The starting design is an 87-residue minibinder that lays two helices against hexitol phosphatase B from Streptosporangiales. All structures and effects on binding described here are computed, and none has been measured.

Target sequence: MTSATGLQAVLFDMDGLLIDSERLWLAVEHEVMARLGGEWSEEHQHDLVGGSLDRAVAYMLELSGSDVPPARVGEWLLAGMAEQLGAGVPLLPGAKELLAEVRAAGVPAALVSSSHRRLIEPVLDAIGREHFAVTVAGDEVARTKPDPEPYLTAAARLGADPRRCVVLEDSPNGLAAAEAAGCRTVAVPGVLPVPAAPGRTVVASLREVDLAFLAALGA

Starting binder: SEREELIALIKEEIDKLIGDGKILILRAESWEEARKRAEKGRKRGEASEKAEKNARRARKKFKAARVLFKMQAELVRELLEELAASS

A model of the two together, with the target as the first chain:
């Protein structure tokens, strides 16, 4: 436990914050669409911005006209992504340094992802499981982001008051989830711009974030 | 409160629905433009397999974008019913 008057935990998003997963998804989506008899590009991927696996499957099946069962397409996407992540996890700038700093200070951290547990595991292997006292996957909650449940679950498992947690996020859905949970937020915008808001600090890169920065927000 | 949290969630999901709607409009406009090019070529005796293929591709993108819009609209509808029931 850190200071009783300070930062109690740091809650990290995964996709688009710690890892550059969008490029890997593009490769997987392209391969799956080829199996469905269709074409795939960044333009198609951008139509799915903010989407779930179910949205991607529905989009791909309609685009291709294939009669492959949705569950099969979903498995192809998950298996392909797990394989890509197993071959190498592309960390975003500043991610490794910040994780190391938080750990060295003894501040508890959680990984909170809308991704399936199957996808989180290879990322944990690559980053180092020791960085996170708690991990919450998308298939382990009843409601995913933008619902506050994932961040409330993480805070509860850490024994932390959400109001003394700082969440790092890149997406509107994730920010909405964290803010609904009562957390202070650091937004590191990815594809979509994110406006300033009370309780939200916007930075251009994780390289702008260090422990002192987080501690000041958690006070 | 639970109601305030639900209202905030609905706001975010409506914002996403608006985004899906903007994409759907763009795909409808692209399809209409591709369709006009193919039709104009046929009327001038300059029909092109590429122009016809482009029109078919644009139609498929529109229909796929429509699925996304419909799914998001249903989610928003469900949340609004939840809010109405939470009194």

On binder helix 2, Ala64, Val67, Leu68 and Met71 form a nonpolar strip over a helical patch of the target that includes Leu48, Ala58, Tyr59 and Leu63. On helix 1, Glu12, Glu13 and Lys16 rest against target Ala176, Pro146 and Asn173, respectively. Salt bridges join binder Asp20 to target Arg55, binder Arg27 to target Glu43 and Asp47, and binder Arg57, Lys61 and Glu82 to target Glu39, Glu43 and Arg143, in that order. Each trial is compared with the template, the best design up to that point.

## Trial 1: E12A

E12A is predicted to strengthen binding greatly. Binder Glu12 lies against target Ala176, whereas the alanine settles against Pro146 in a target loop. Neither of these target side chains can compensate for a charge, so a small methyl group probably suits the spot better than a carboxylate that must give up water. The variant becomes the template.

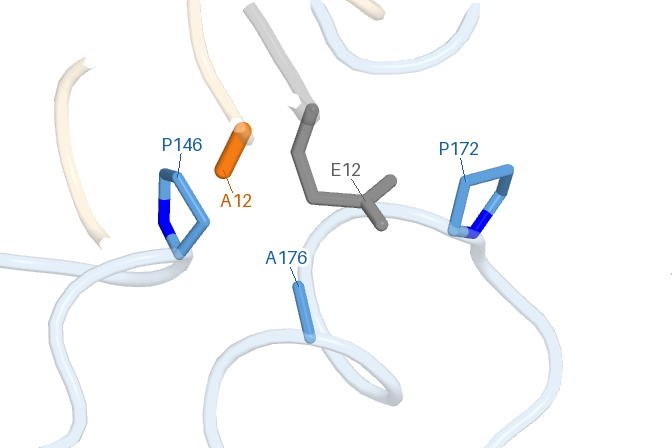
E12A near target Pro146, Pro172 and Ala176, with the old side chain in gray, the new one in orange and target residues in blue. Dashes in these pictures mark polar contacts in a single prediction; some don't hold up in repeat predictions, and the text doesn't count them.

## Trial 2: K16N

With K16N, the modelled interaction gets much weaker. In the current template, binder Lys16 donates a hydrogen bond to the backbone of target Gly50 and lies along target Arg55, despite their shared positive charge. The variant cannot be placed reliably on the target. Asparagine can also donate hydrogen bonds, but it is probably too short to reach this partner. Lys16 stays.

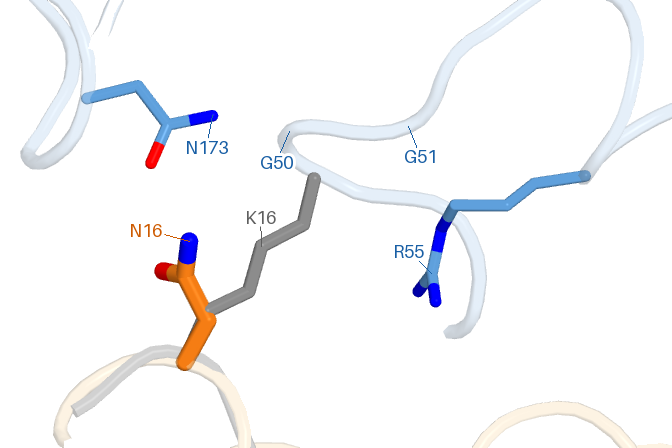
K16N overlaid on the template's pose, beside target Gly50, Gly51, Arg55 and Asn173.

## Trial 3: E5Q/R57Q

The pair E5Q/R57Q is expected to enhance affinity. On helix 1, Glu5 has no lasting contact, and Gln5 only grazes target Ala180. On helix 2, Arg57 gives up its salt bridge to target Glu39, and Gln57 finds no regular partner. These contacts do not explain the gain, and neither change can be credited alone. Both are carried forward.

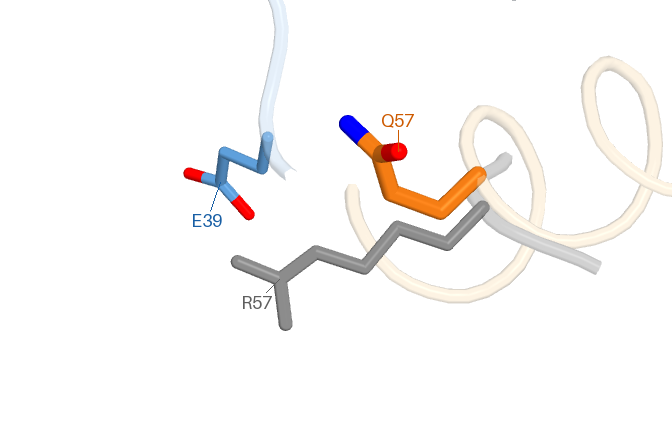
R57Q beside target Glu39.

## Trial 4: K61S

K61S makes a better predicted binder. Binder Lys61 pairs with target Glu43 and leans on target His44, while the serine forms a hydrogen bond with that histidine. Binder Leu68 also regains a contact with target Asp47 that it has in the starting design. The short polar side chain may let helix 2 sit more snugly, outweighing the lost salt bridge. Ser61 joins the template.

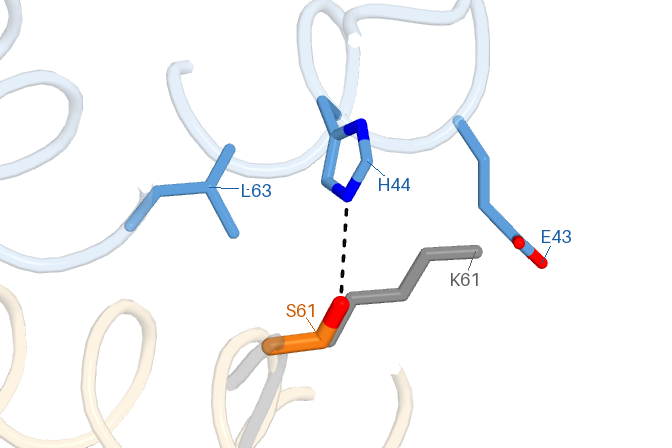
K61S with target Glu43, His44 and Leu63.

## Trial 5: E82D

E82D is predicted to diminish binding sharply. Binder Glu82 forms a salt bridge with Arg143 in a target loop, but Asp82 holds no steady contact. The binder shifts, and its Lys16 loses touch with target Gly50 and Arg55. Aspartate has the same charge with one methylene fewer, which suggests that reach matters here and that this bridge helps position the whole binder. The template keeps Glu82.

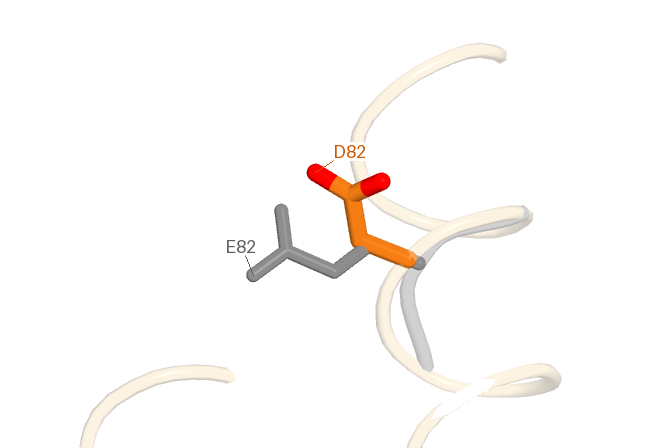
E82D, with the template binder overlaid on the variant's pose.

## Trial 6: K16N/L68N

The K16N/L68N variant is a far poorer predicted binder, and its placement is uncertain. Besides replacing the lysine that reaches target Gly50, it replaces binder Leu68, which nestles among target Asp47, Leu48, Arg55 and Tyr59. Burying a polar amide there could well be costly. However, K16N already causes a large predicted loss alone, so the effect of L68N cannot be separated out. Neither change is kept.

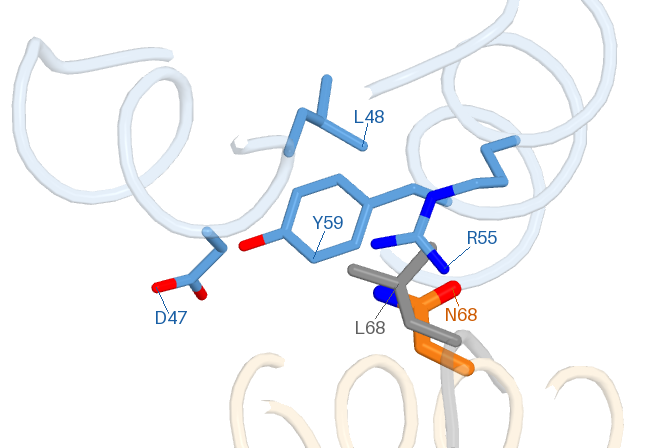
L68N overlaid on the template's pose, among target Asp47, Leu48, Arg55 and Tyr59.

## Trial 7: S61R

S61R leaves predicted binding about the same. In place of the serine's hydrogen bond to target His44, the arginine rests on target Glu43 and His44, bonds to the Glu43 backbone and forms salt bridges with Glu43 and Asp47. Meanwhile, binder Arg27 loses its hold on target Glu43, and binder Leu68 parts from target Asp47. The two arginines appear to compete for one partner, so gains and losses may cancel. Ser61 remains.

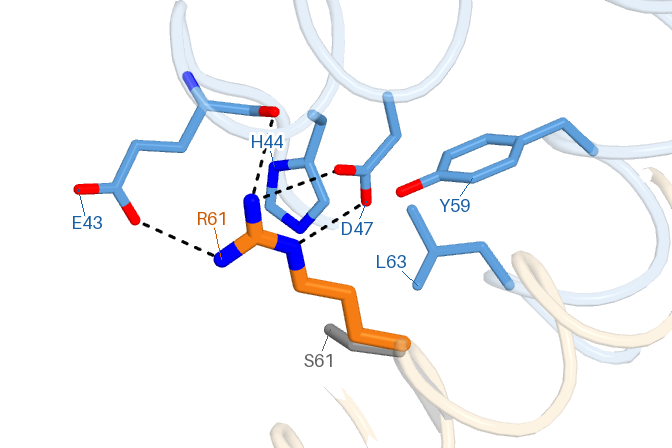
S61R with target Glu43, His44, Asp47, Tyr59 and Leu63.

## Trial 8: K60I/K63D

K60I/K63D is expected to reduce affinity substantially. In the template, binder Lys60 just brushes target Leu63, and binder Lys63 lies against target Glu62. No dependable arrangement emerges for the variant. Asp63 would put a negative charge next to that glutamate, making repulsion a plausible cause, though Ile60 may contribute too. Both lysines are retained.

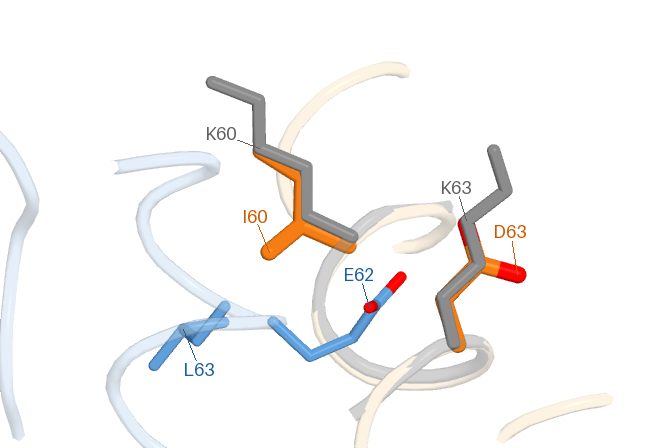
K60I/K63D overlaid on the template's pose, near target Glu62 and Leu63.

## Trial 9: Q72M

The modelled interaction gets far weaker with Q72M. Binder Gln72 makes only glancing contact with target Arg55, and the methionine variant has no trustworthy position on the target. So faint a contact does not explain so large a loss. The template is unchanged.

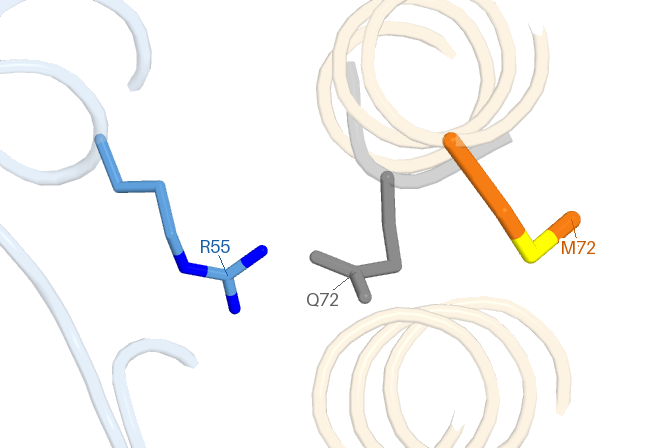
Q72M overlaid on the template's pose, near target Arg55.

## Trial 10: Q57N/S61Y

Q57N/S61Y is predicted to weaken binding greatly. In the template, binder Gln57 skims target Glu39 and binder Ser61 bonds to target His44, whereas the variant's contacts cannot be assigned with confidence. Length alone is an unlikely explanation at position 61, since arginine is tolerated there. A rigid aromatic ring may be harder to fit than a flexible chain, but Q57N could share the blame. Both changes are dropped.

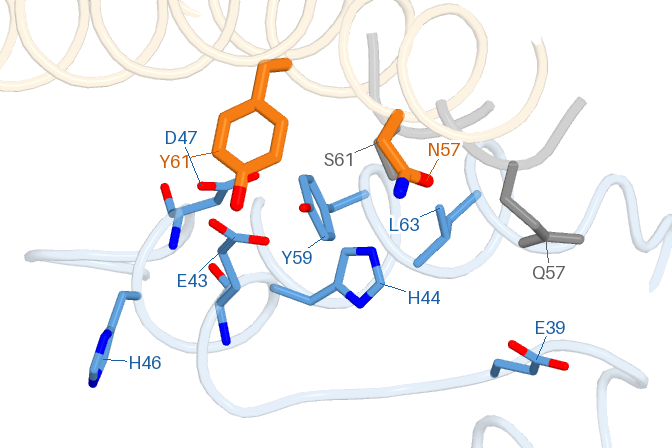
Q57N/S61Y overlaid on the template's pose, with target residues including Glu39, Glu43, His44 and Asp47.

## Trial 11: V67I

V67I yields a much poorer predicted binder. Binder Val67 fits against target Ala58 and Glu62, and with isoleucine the binding geometry becomes uncertain. Both side chains are nonpolar and branch at the beta carbon, so the likeliest difficulty is the extra carbon in an already tight space. Val67 stays.

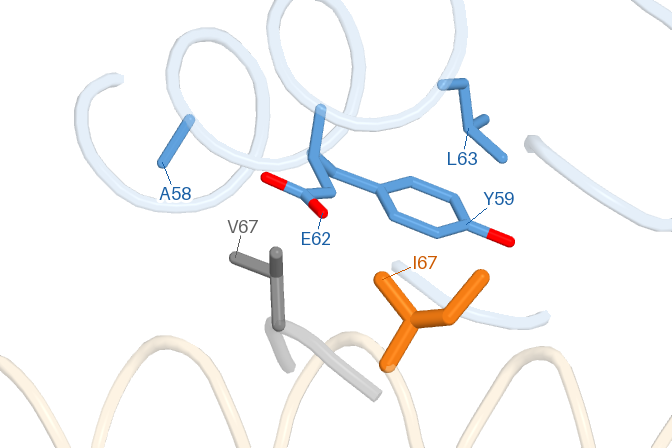
V67I with target Ala58, Tyr59, Glu62 and Leu63.

## Trial 12: L9F/A64L

Together, the changes L9F/A64L are expected to reduce affinity severely. Binder Leu9 rests on Asp147 in a target loop, and binder Ala64 tucks against target Tyr59, Glu62 and Leu63. With both enlarged, the binder finds no convincing seat. Leucine at position 64 could prop the binder and target helices apart, and phenylalanine could crowd the loop, but this trial cannot distinguish the two. Neither is adopted.

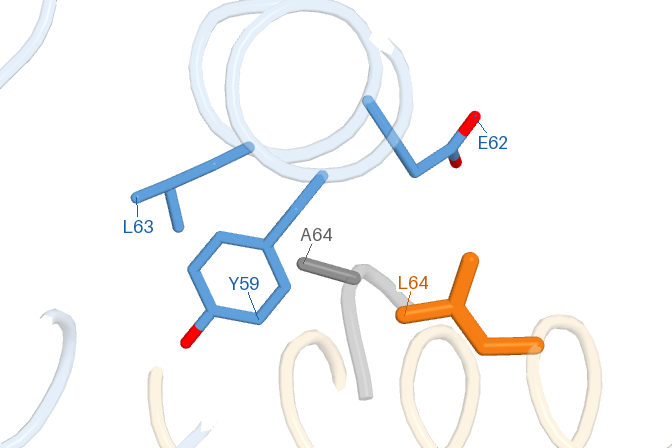
A64L overlaid on the template's pose, against target Tyr59, Glu62 and Leu63.

## Trial 13: L9K

L9K is predicted to diminish binding by a wide margin. Although binder Leu9 touches the acidic target Asp147, a lysine in its place makes no salt bridge or other lasting contact. Binder Ala12 and Glu13 also leave target Pro146, and binder Lys16 loses its hydrogen bond to target Gly50. The leucine's packing seems to help hold this stretch of helix 1 against the target loops. The template retains Leu9.

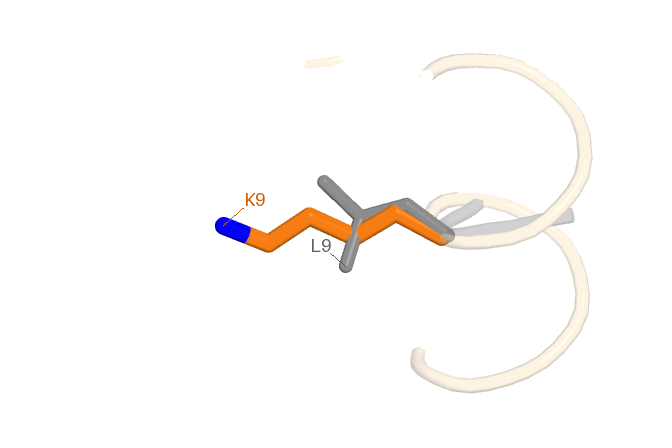
L9K, with the template binder overlaid on the variant's pose.

## Trial 14: M71E

With M71E, the modelled interaction becomes much weaker. Binder Met71 lies across target Arg55 and Ala58, while the variant cannot be positioned with any certainty. Glutamate might in principle pair with the arginine, but losing nonpolar packing and partly burying a charge probably cost more than that would return. Met71 is kept.

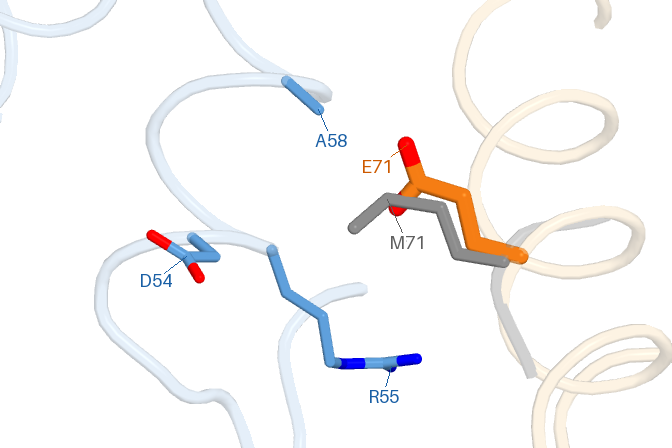
M71E overlaid on the template's pose, near target Asp54, Arg55 and Ala58.

## Trial 15: V67R

V67R is predicted to weaken binding drastically. Binder Val67's fit against target Ala58 and Glu62 gives way to an ill-defined complex, despite the chance of a salt bridge with that glutamate. Since isoleucine also fares badly here, lack of room is the simplest explanation for both results. The change is discarded.

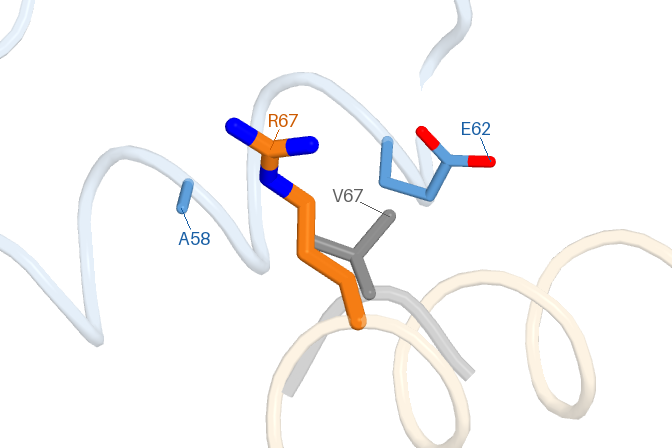
V67R beside target Ala58 and Glu62.

## The resulting design

The best design overall is the template from trial 4, which carries E5Q/E12A/R57Q/K61S. It is a far better predicted binder than the starting design, and its interface is modelled with confidence. In that model, target Glu39 forms a salt bridge with binder Lys53.

Final binder: SEREQLIALIKAEIDKLIGDGKILILRAESWEEARKRAEKGRKRGEASEKAEKNARQARKSFKAARVLFKMQAELVRELLEELAASS

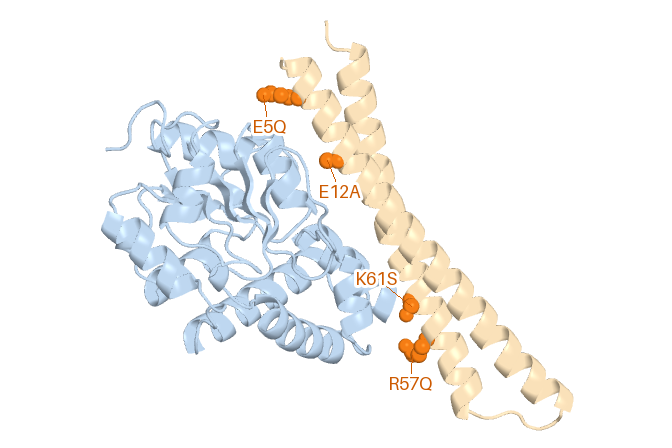
The whole final complex, with the target in pale blue, the binder in pale orange and the side chains of E5Q/E12A/R57Q/K61S as orange spheres.

## What this target wants

The predictions favor a closely fitted nonpolar strip on binder helix 2, made of Ala64, Val67, Leu68 and Met71. They prefer valine to the larger isoleucine or arginine at position 67, and methionine to glutamate at 71. Support for Ala64 and Leu68 rests mainly on their contacts, because neither is changed alone. Beside the strip, they favor a small hydrogen-bonding serine at 61, with arginine about equal, and glutamine over methionine at 72.

On binder helix 1, they favor nonpolar Leu9 and small Ala12 against the target loop containing Pro146 and Asp147, and a long donor, Lys16, reaching the backbone of target Gly50. Binder Asp20, Arg27, Lys53 and Glu82 supply the salt bridges. Of these only Glu82 is varied, and it appears to need its full length to reach target Arg143.

The predictions argue against adding bulk or charge to the nonpolar contacts, shortening the side chains at binder positions 16 and 82, and, less certainly, placing an acid beside target Glu62. They also give no clear reward for an extra salt bridge that takes its partner from another binder residue.